A binder for this site must solve a mixed chemical problem. The target, an archaeal polymerase nucleotidyl transferase domain-containing protein, presents a cluster of aspartates, several arginines and patches of aromatic and aliphatic side chains, all close together. Covering the greasy parts is favorable, but any charge buried along the way loses its water and may need a partner.

None of these binders has been made or tested, so every structure and binding effect is a prediction.

Target sequence: MDKTANKIDKKTYQLIKKHLKFLKKFKPQKIILFGSRARGEHLEGSDVDLIIISENFQGVEFRERISRAYGLWDKKQNLDIICYTPEEIKKRINQLGIVQQAVKEGIEIKY

Starting binder, 85 residues: DESEDEERERREDREIMLLFQFYRFKYRRLKKLLKRLERKGASEKEIKRAKRMLEDVIERFKELLKGMGFSPEEIEELMKLLRRV

In silico complex, binder last:
């Protein structure tokens, strides 16, 4: 009964699943797919765009979050990760930008 | 200790360079895709999708830069560099 698999093409889901062990290190409360693959508009070679929401980012500077996300991953990976706390999501949901769009069109990844 | 501040600054400079190179790689890949689609006469729908994916890359990079505390002027300069062929 995993509704996530029904909304997301198989290749996108497999790419996310391949990296779930790494993503779980952030202890996420939610993982949201957004961007072209969530919209069904992607072309071959597009990135998998993810928002990682975790309380564990509380008190962690945004620069450090980026370093952890990209310092562990190969330049050739098709993933693009942005990390927020739940509080930061609440603040940004009412602002034009990626978070507001991801909440409207994004697909929560169940794992 | 100023020695620790200098090391932090160098580390932060390396981190920005790596992030910039990462997004430039993404941008260039998509620009190559767009040029290929135009060359083969792909539909206007496919071309529009490729252009939107390029815009997505730029918006994602801007979001990260804002989170890192870059000013709007600094972000604009980085976007000019990103778009260079």
């Amino acid at each position: 009964m995993d509704k996530t698999a029904n909304k997301i093409d198989k290749k996108t889901y497999q790419l996310i699943k391949k990296h779930l062990k790494f993503l779980k290190k952030f202890k996420p409360q939610k993982i949201i797919l957004f961007g072209s693959r969530a919209r069904g508009e992607h072309l071959e070679g597009s990135d998998v765009d993810l928002i990682i929401i975790s309380e564990n980012f509380q008190g962690v500077e945004f620069r450090e979050r980026i370093s952890r996300a990209y310092g562990l991953w190969d330049k050739k990976q098709n993933l693009d990760i942005i990390c927020y706390t739940p509080e930061e999501i609440k603040k940004r949901i009412n602002q034009l930008g990626i978070v507001q769009q991801a909440v409207k069109e994004g697909i929560e990844i169940k794992y | 200790d100023e020695s620790e501040d200098e090391e932090r600054e160098r580390r932060e400079d390396r981190e920005i360079m790596l992030l910039f190179q990462f997004y430039r790689f993404k941008y260039r890949r998509l620009k190559k895709l767009l040029k290929r689609l135009e060359r083969k006469g792909a539909s206007e729908k496919e071309i529009k999708r490729a252009k939107r994916m390029l815009e997505d890359v730029i918006e994602r990079f801007k979001e990260l830069l804002k989170g890192m505390g870059f000013s709007p002027e600094e972000i604009e300069e980085l976007m000019k560099l990103l778009r260079r062929v």

The binder meets the target with two helices. Its first helix runs past target R63, Y70 and D80. Its second runs from the target's E41–L43 loop, across the aspartates D47, D49 and D80, to F62, I82 and Y84. Each design is built on the best so far, called the template, and compared with it. Swaps are always in the binder.

Under F22H and L64Q, the predicted affinity moves upward. In the first helix, F22 lay against target Y70 and K75, whereas H22 rests on target W73 and hydrogen-bonds to its backbone. In the second, L64 touched target F62, I66 and I82, whereas Q64 keeps I66 and bonds to the backbone of I81. Both swaps replace a purely greasy side chain with one that can satisfy a backbone polar group. That plausibly explains the gain, though we cannot divide the credit. Both enter the template.

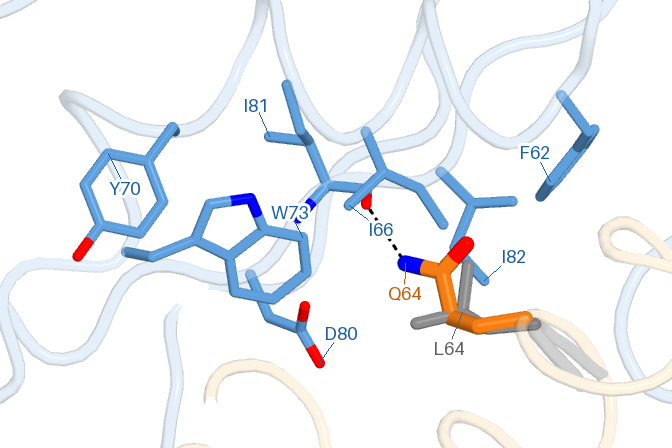
L64Q near target F62, I66, I81 and I82, with the old side chain in gray, the new one in orange and target residues in blue. Each close-up shows one of several predicted models, with close polar atoms joined by dashes; a bond that most other predictions lack is treated as absent in the text.

The computed verdict on L37F with M68Y is greatly reduced binding. The model finds no reliable placement for the binder, so there are no new contacts to read. L37 only grazed target L43, while M68 lay against target R63 and I66. A rigid ring may be too bulky at either position. The template stands.

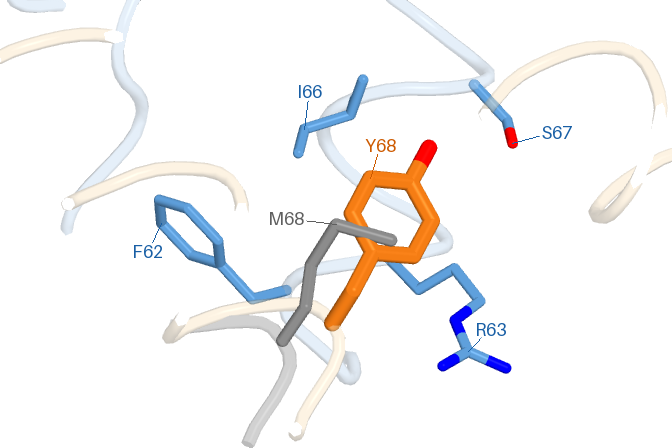
M68Y beside target F62, R63, I66 and S67.

In the G67N variant, the modeled bond with the target is stronger than in the template. Glycine, in the second helix, scarcely reached target F62. Asparagine lies against that ring and hydrogen-bonds to target Y84 and R92. Binder E63 and Q64 give up some packing, but the new bonds appear to outweigh it. This is a single swap, so the credit is clear, and N67 is carried forward.

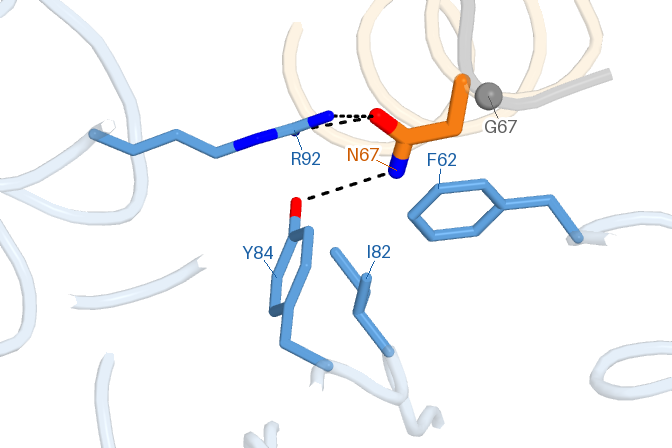
G67N among target F62, I82, Y84 and R92.

Next comes M68L, which is predicted to leave binding about the same. Leucine keeps methionine's contacts with target R63 and I66 and adds F62, while binder I16 loses touch with R63. Either aliphatic side chain seems adequate, and the template keeps methionine.

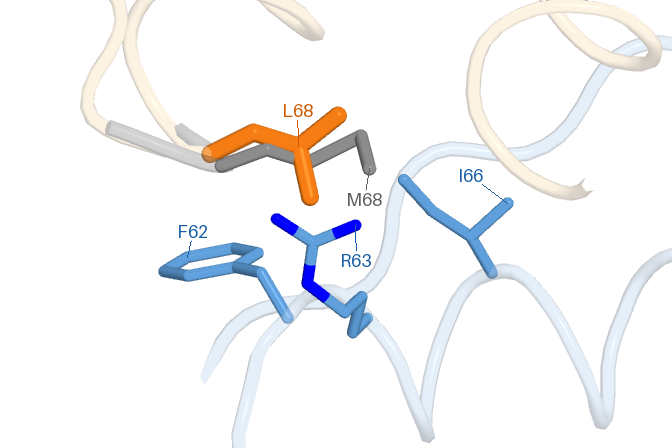
M68L against target F62, R63 and I66.

As modeled, the variant with E12D and K26Y is severely impaired. No dependable pose emerges. In the template's first helix, E12 leans on target R63, and K26 lies against target D47 and D80, forming a salt bridge with D47. Removing a positive charge from this acidic patch is the likelier cause, although the shorter side chain at 12 may contribute.

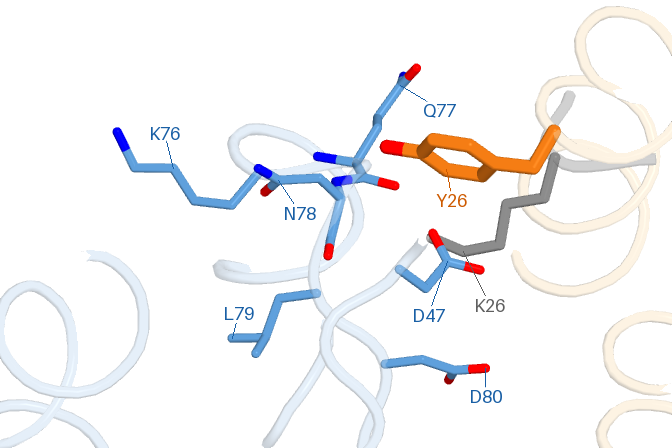
K26Y, laid onto the template's pose, near target D47, N78, L79 and D80.

With A50K and D56P, the binder is expected to bind far less tightly. K50 reaches target L43, which alanine hardly did. However, P56 forfeits the aspartate's salt bridge to target R39 and makes no lasting contact of its own. Proline also lacks the backbone NH that a helix needs, so it probably distorts the second helix. The lysine's share is unknown.

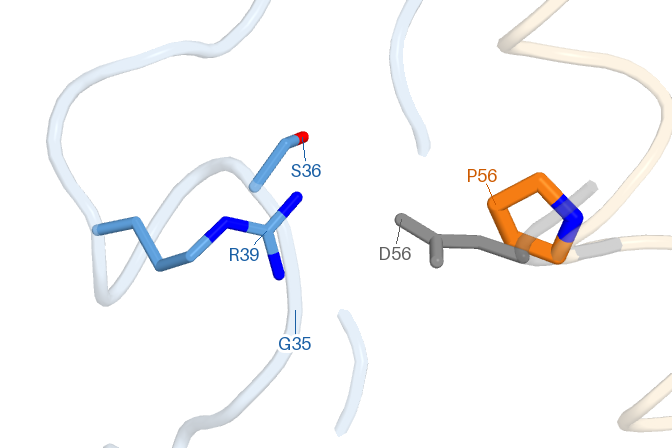
D56P opposite target G35, S36 and R39.

Under I16V and L33F, both in the first helix, the computed affinity hardly moves. The shorter valine nearly loses target R63, while phenylalanine keeps leucine's contact with target L43 and adds E44. These positions may be tolerant, or a small loss may cancel a small gain. Neither swap is kept.

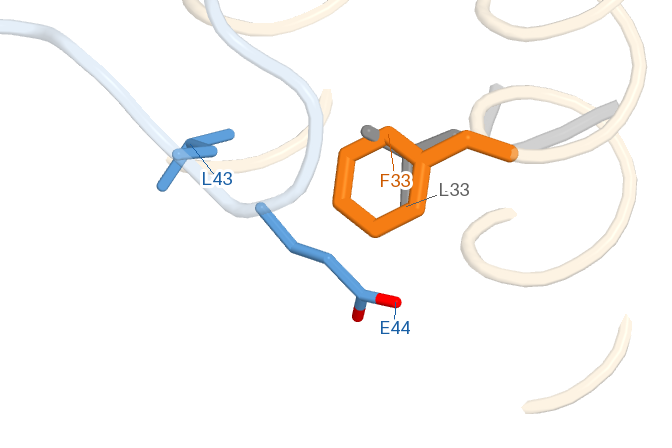
L33F beside target L43 and E44.

The prediction for E12Q with N67Q is sharply reduced binding. Q12 still rests on target R63 and now hydrogen-bonds to it, though it gives up the negative charge. Q67 retains target F62 and the bond to Y84, but loses the bond to R92. One extra methylene may misplace the amide, although this pair cannot prove it.

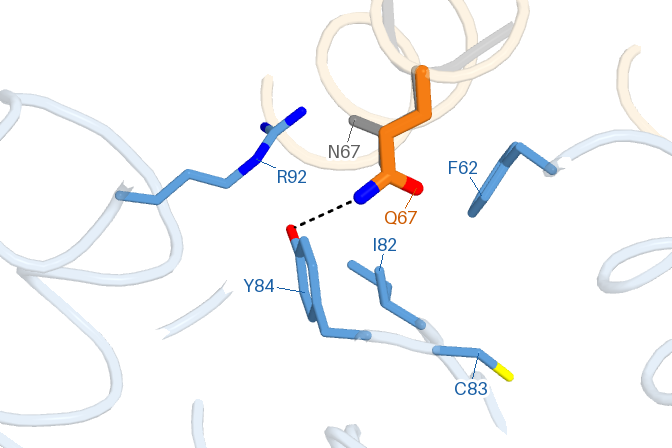
N67Q among target F62, I82, Y84 and R92.

In the variant carrying L19N and A50F, the predicted association is much weaker than in the template. The binder has no convincing pose. L19 sat against target I66 and W73, a greasy surface that should suit asparagine poorly. Phenylalanine may also be too large where A50 just brushed target L43. Notice that both designs enlarging position 50 fare badly, but each carries another suspect swap.

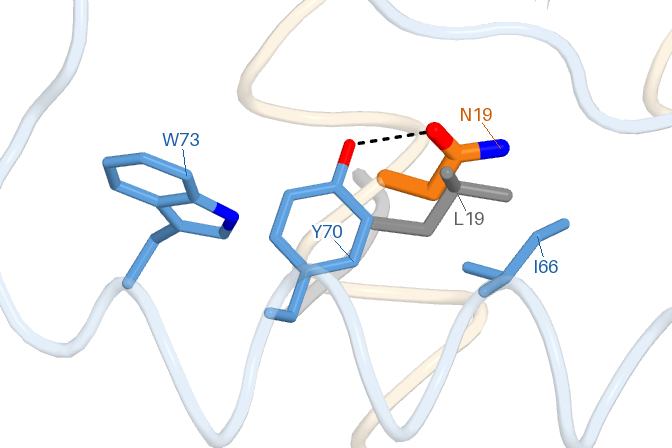
L19N near target I66, Y70 and W73.

Modeling L18R suggests essentially no effect on binding. Like leucine, arginine lies along target Y70, and it adds a hydrogen bond to that residue. A bond at an exposed position competes with water, which may be why it buys so little. L18 stays.

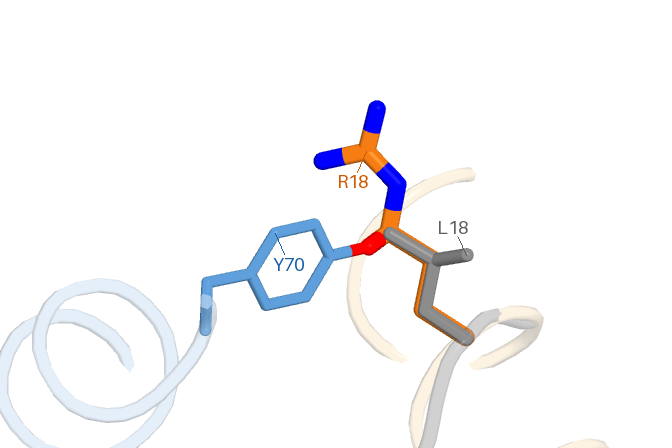
L18R beside target Y70.

In predicted binding, the variant with E15R and V57I is impaired. E15 only skimmed target R63 and S67, whereas R15 rests on R63 and hydrogen-bonds to S67. I57 loses valine's faint contact with target D47. The contacts alone do not explain the decline, though putting one arginine beside another may carry an electrostatic cost.

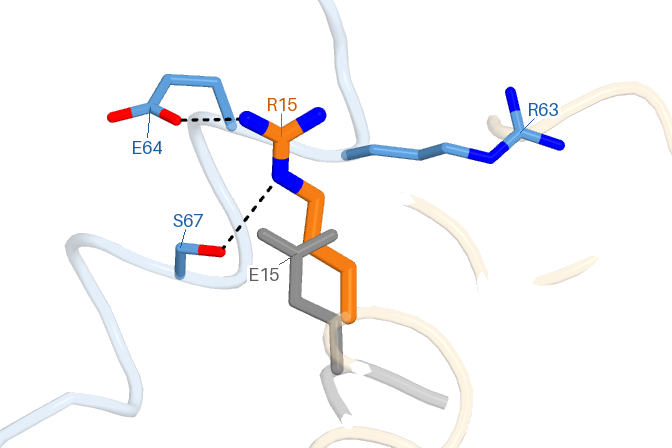
E15R near target R63, E64 and S67.

With R52Q and N67D, we expect much looser binding. R52, in the second helix, lay against target R39 despite their like charges and formed a salt bridge with target E41. Glutamine holds neither. D67 keeps target F62 and Y84 and forms a salt bridge with R92, which looks attractive. Yet binder E63 already pairs with that arginine, so a second carboxylate may be unwelcome. Either swap could be responsible.

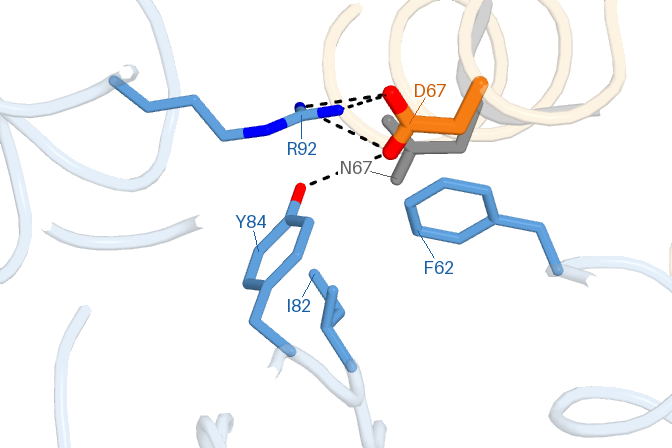
N67D among target F62, I82, Y84 and R92.

Under E12Y and E15W, the modeled affinity stays about level. Y12 rests on target R63 as glutamate did, and W15 spreads over target S67 and Y70, while binder I16 loses R63. Position 12 can evidently do without its charge in this setting, but added aromatic surface brings no net gain. The template is unchanged.

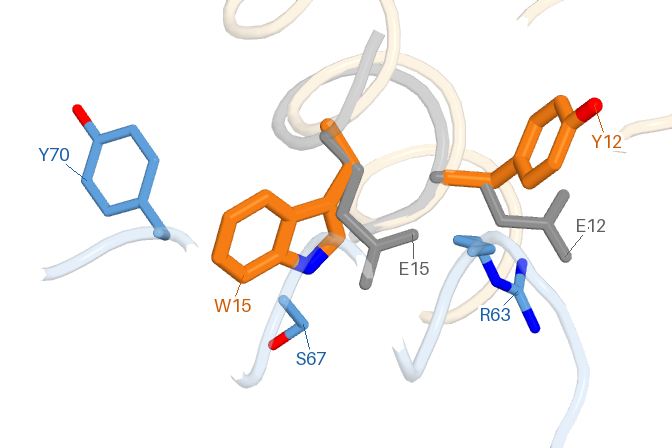
E12Y and E15W near target R63, S67 and Y70.

The computed verdict on R49Y with R60I is improved binding. Both lie in the second helix. Y49 covers target E41 and L43, as arginine did. R60 formed salt bridges with target D47, D49 and D80, and I60 surrenders all three. It stays against target F34, D49 and I98 and adds I82. Meanwhile, binder D56 gains a bond to the backbone of target S36, and binder N67 settles against target Y84. Burying arginine in this partly greasy pocket may have cost more than its salt bridges repaid, though the tyrosine could share the credit. Both swaps enter the template.

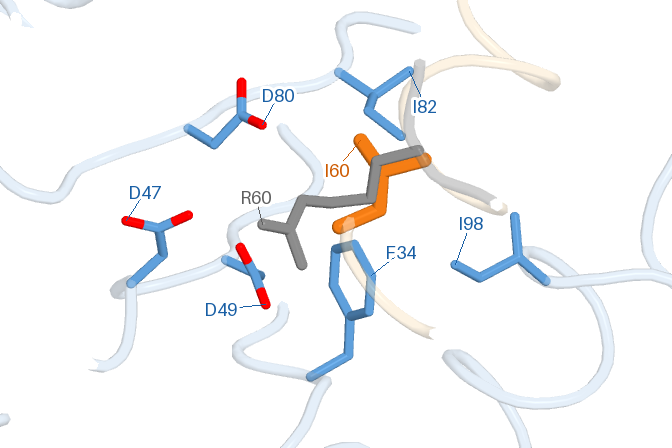
R60I among target F34, D47, D49, D80, I82 and I98.

In the variant with K26R and M68L, the predicted bond is about as strong as in the template. R26 extends lysine's single salt bridge to all three target aspartates and bonds to the backbone of target N78 and L79. L68 again adds target F62. A richer network need not mean tighter binding, and neither swap is adopted.

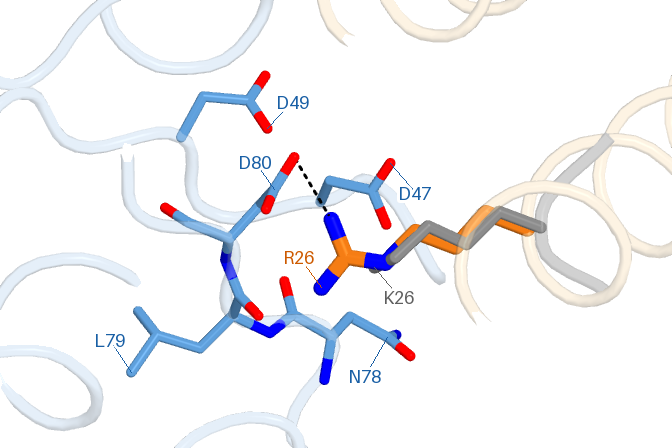
K26R with target D47, D49, N78, L79 and D80.

Pairing L18R with K26R appears, in the model, to leave binding about where it was. R18 lies on target Y70 as leucine did, this time without a hydrogen bond. R26 bridges only to target D47 and loses lysine's contact with D80. Its wider network is therefore not reproducible, which suggests that the positive charge matters more than the group carrying it.

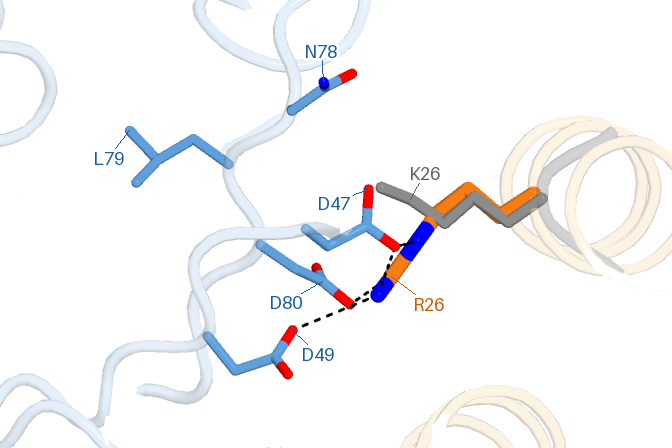
K26R near target D47, D49, N78, L79 and D80.

The best design overall carries F22H, R49Y, R60I, L64Q and G67N. It is predicted to bind far better than the starting binder, and its interface is modeled with confidence.

Final binder: DESEDEERERREDREIMLLFQHYRFKYRRLKKLLKRLERKGASEKEIKYAKRMLEDVIEIFKEQLKNMGFSPEEIEELMKLLRRV

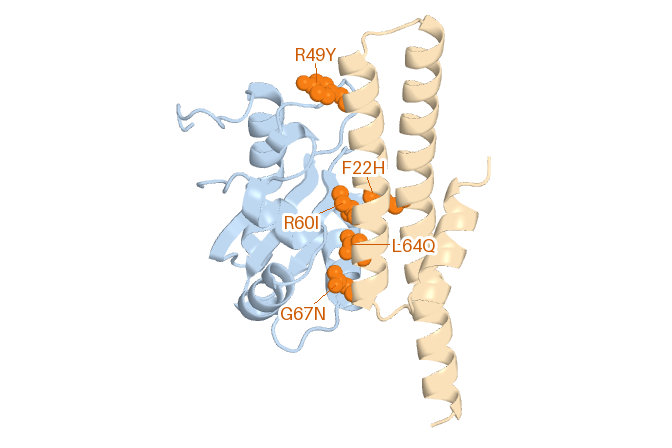
The final complex, with the target in pale blue, the binder in pale orange and the side chains that differ from the start as orange spheres.

What does this target want? Along the binder's second helix, the predictions favor an aliphatic side chain at 60 against target F34, I82 and I98, glutamine at 64 reaching the backbone of target I81, and a short neutral amide at 67 bonding to target Y84 and R92. Methionine or leucine serves at 68, and Y49 and M53 cover the target loop around L43. Binder R52, D56 and E63 supply charged partners for target E41, R39 and R92, respectively.

Along the first helix, they favor leucine at 19 and histidine at 22 against target W73, tyrosine at 23 bonding to target D80, and a positive charge at 26 beside target D47. Binder positions 12, 16, 18 and 33 appear more forgiving.

The predictions discourage proline within the second helix, loss of the charges at 26, 52 or 56, a polar residue at 19, arginine at 15, a longer or charged side chain at 67, and added bulk at 37, 50 or 68. These cautions all come from paired swaps and remain inferences. The clearest single lesson is the predicted gain from asparagine in place of glycine at 67.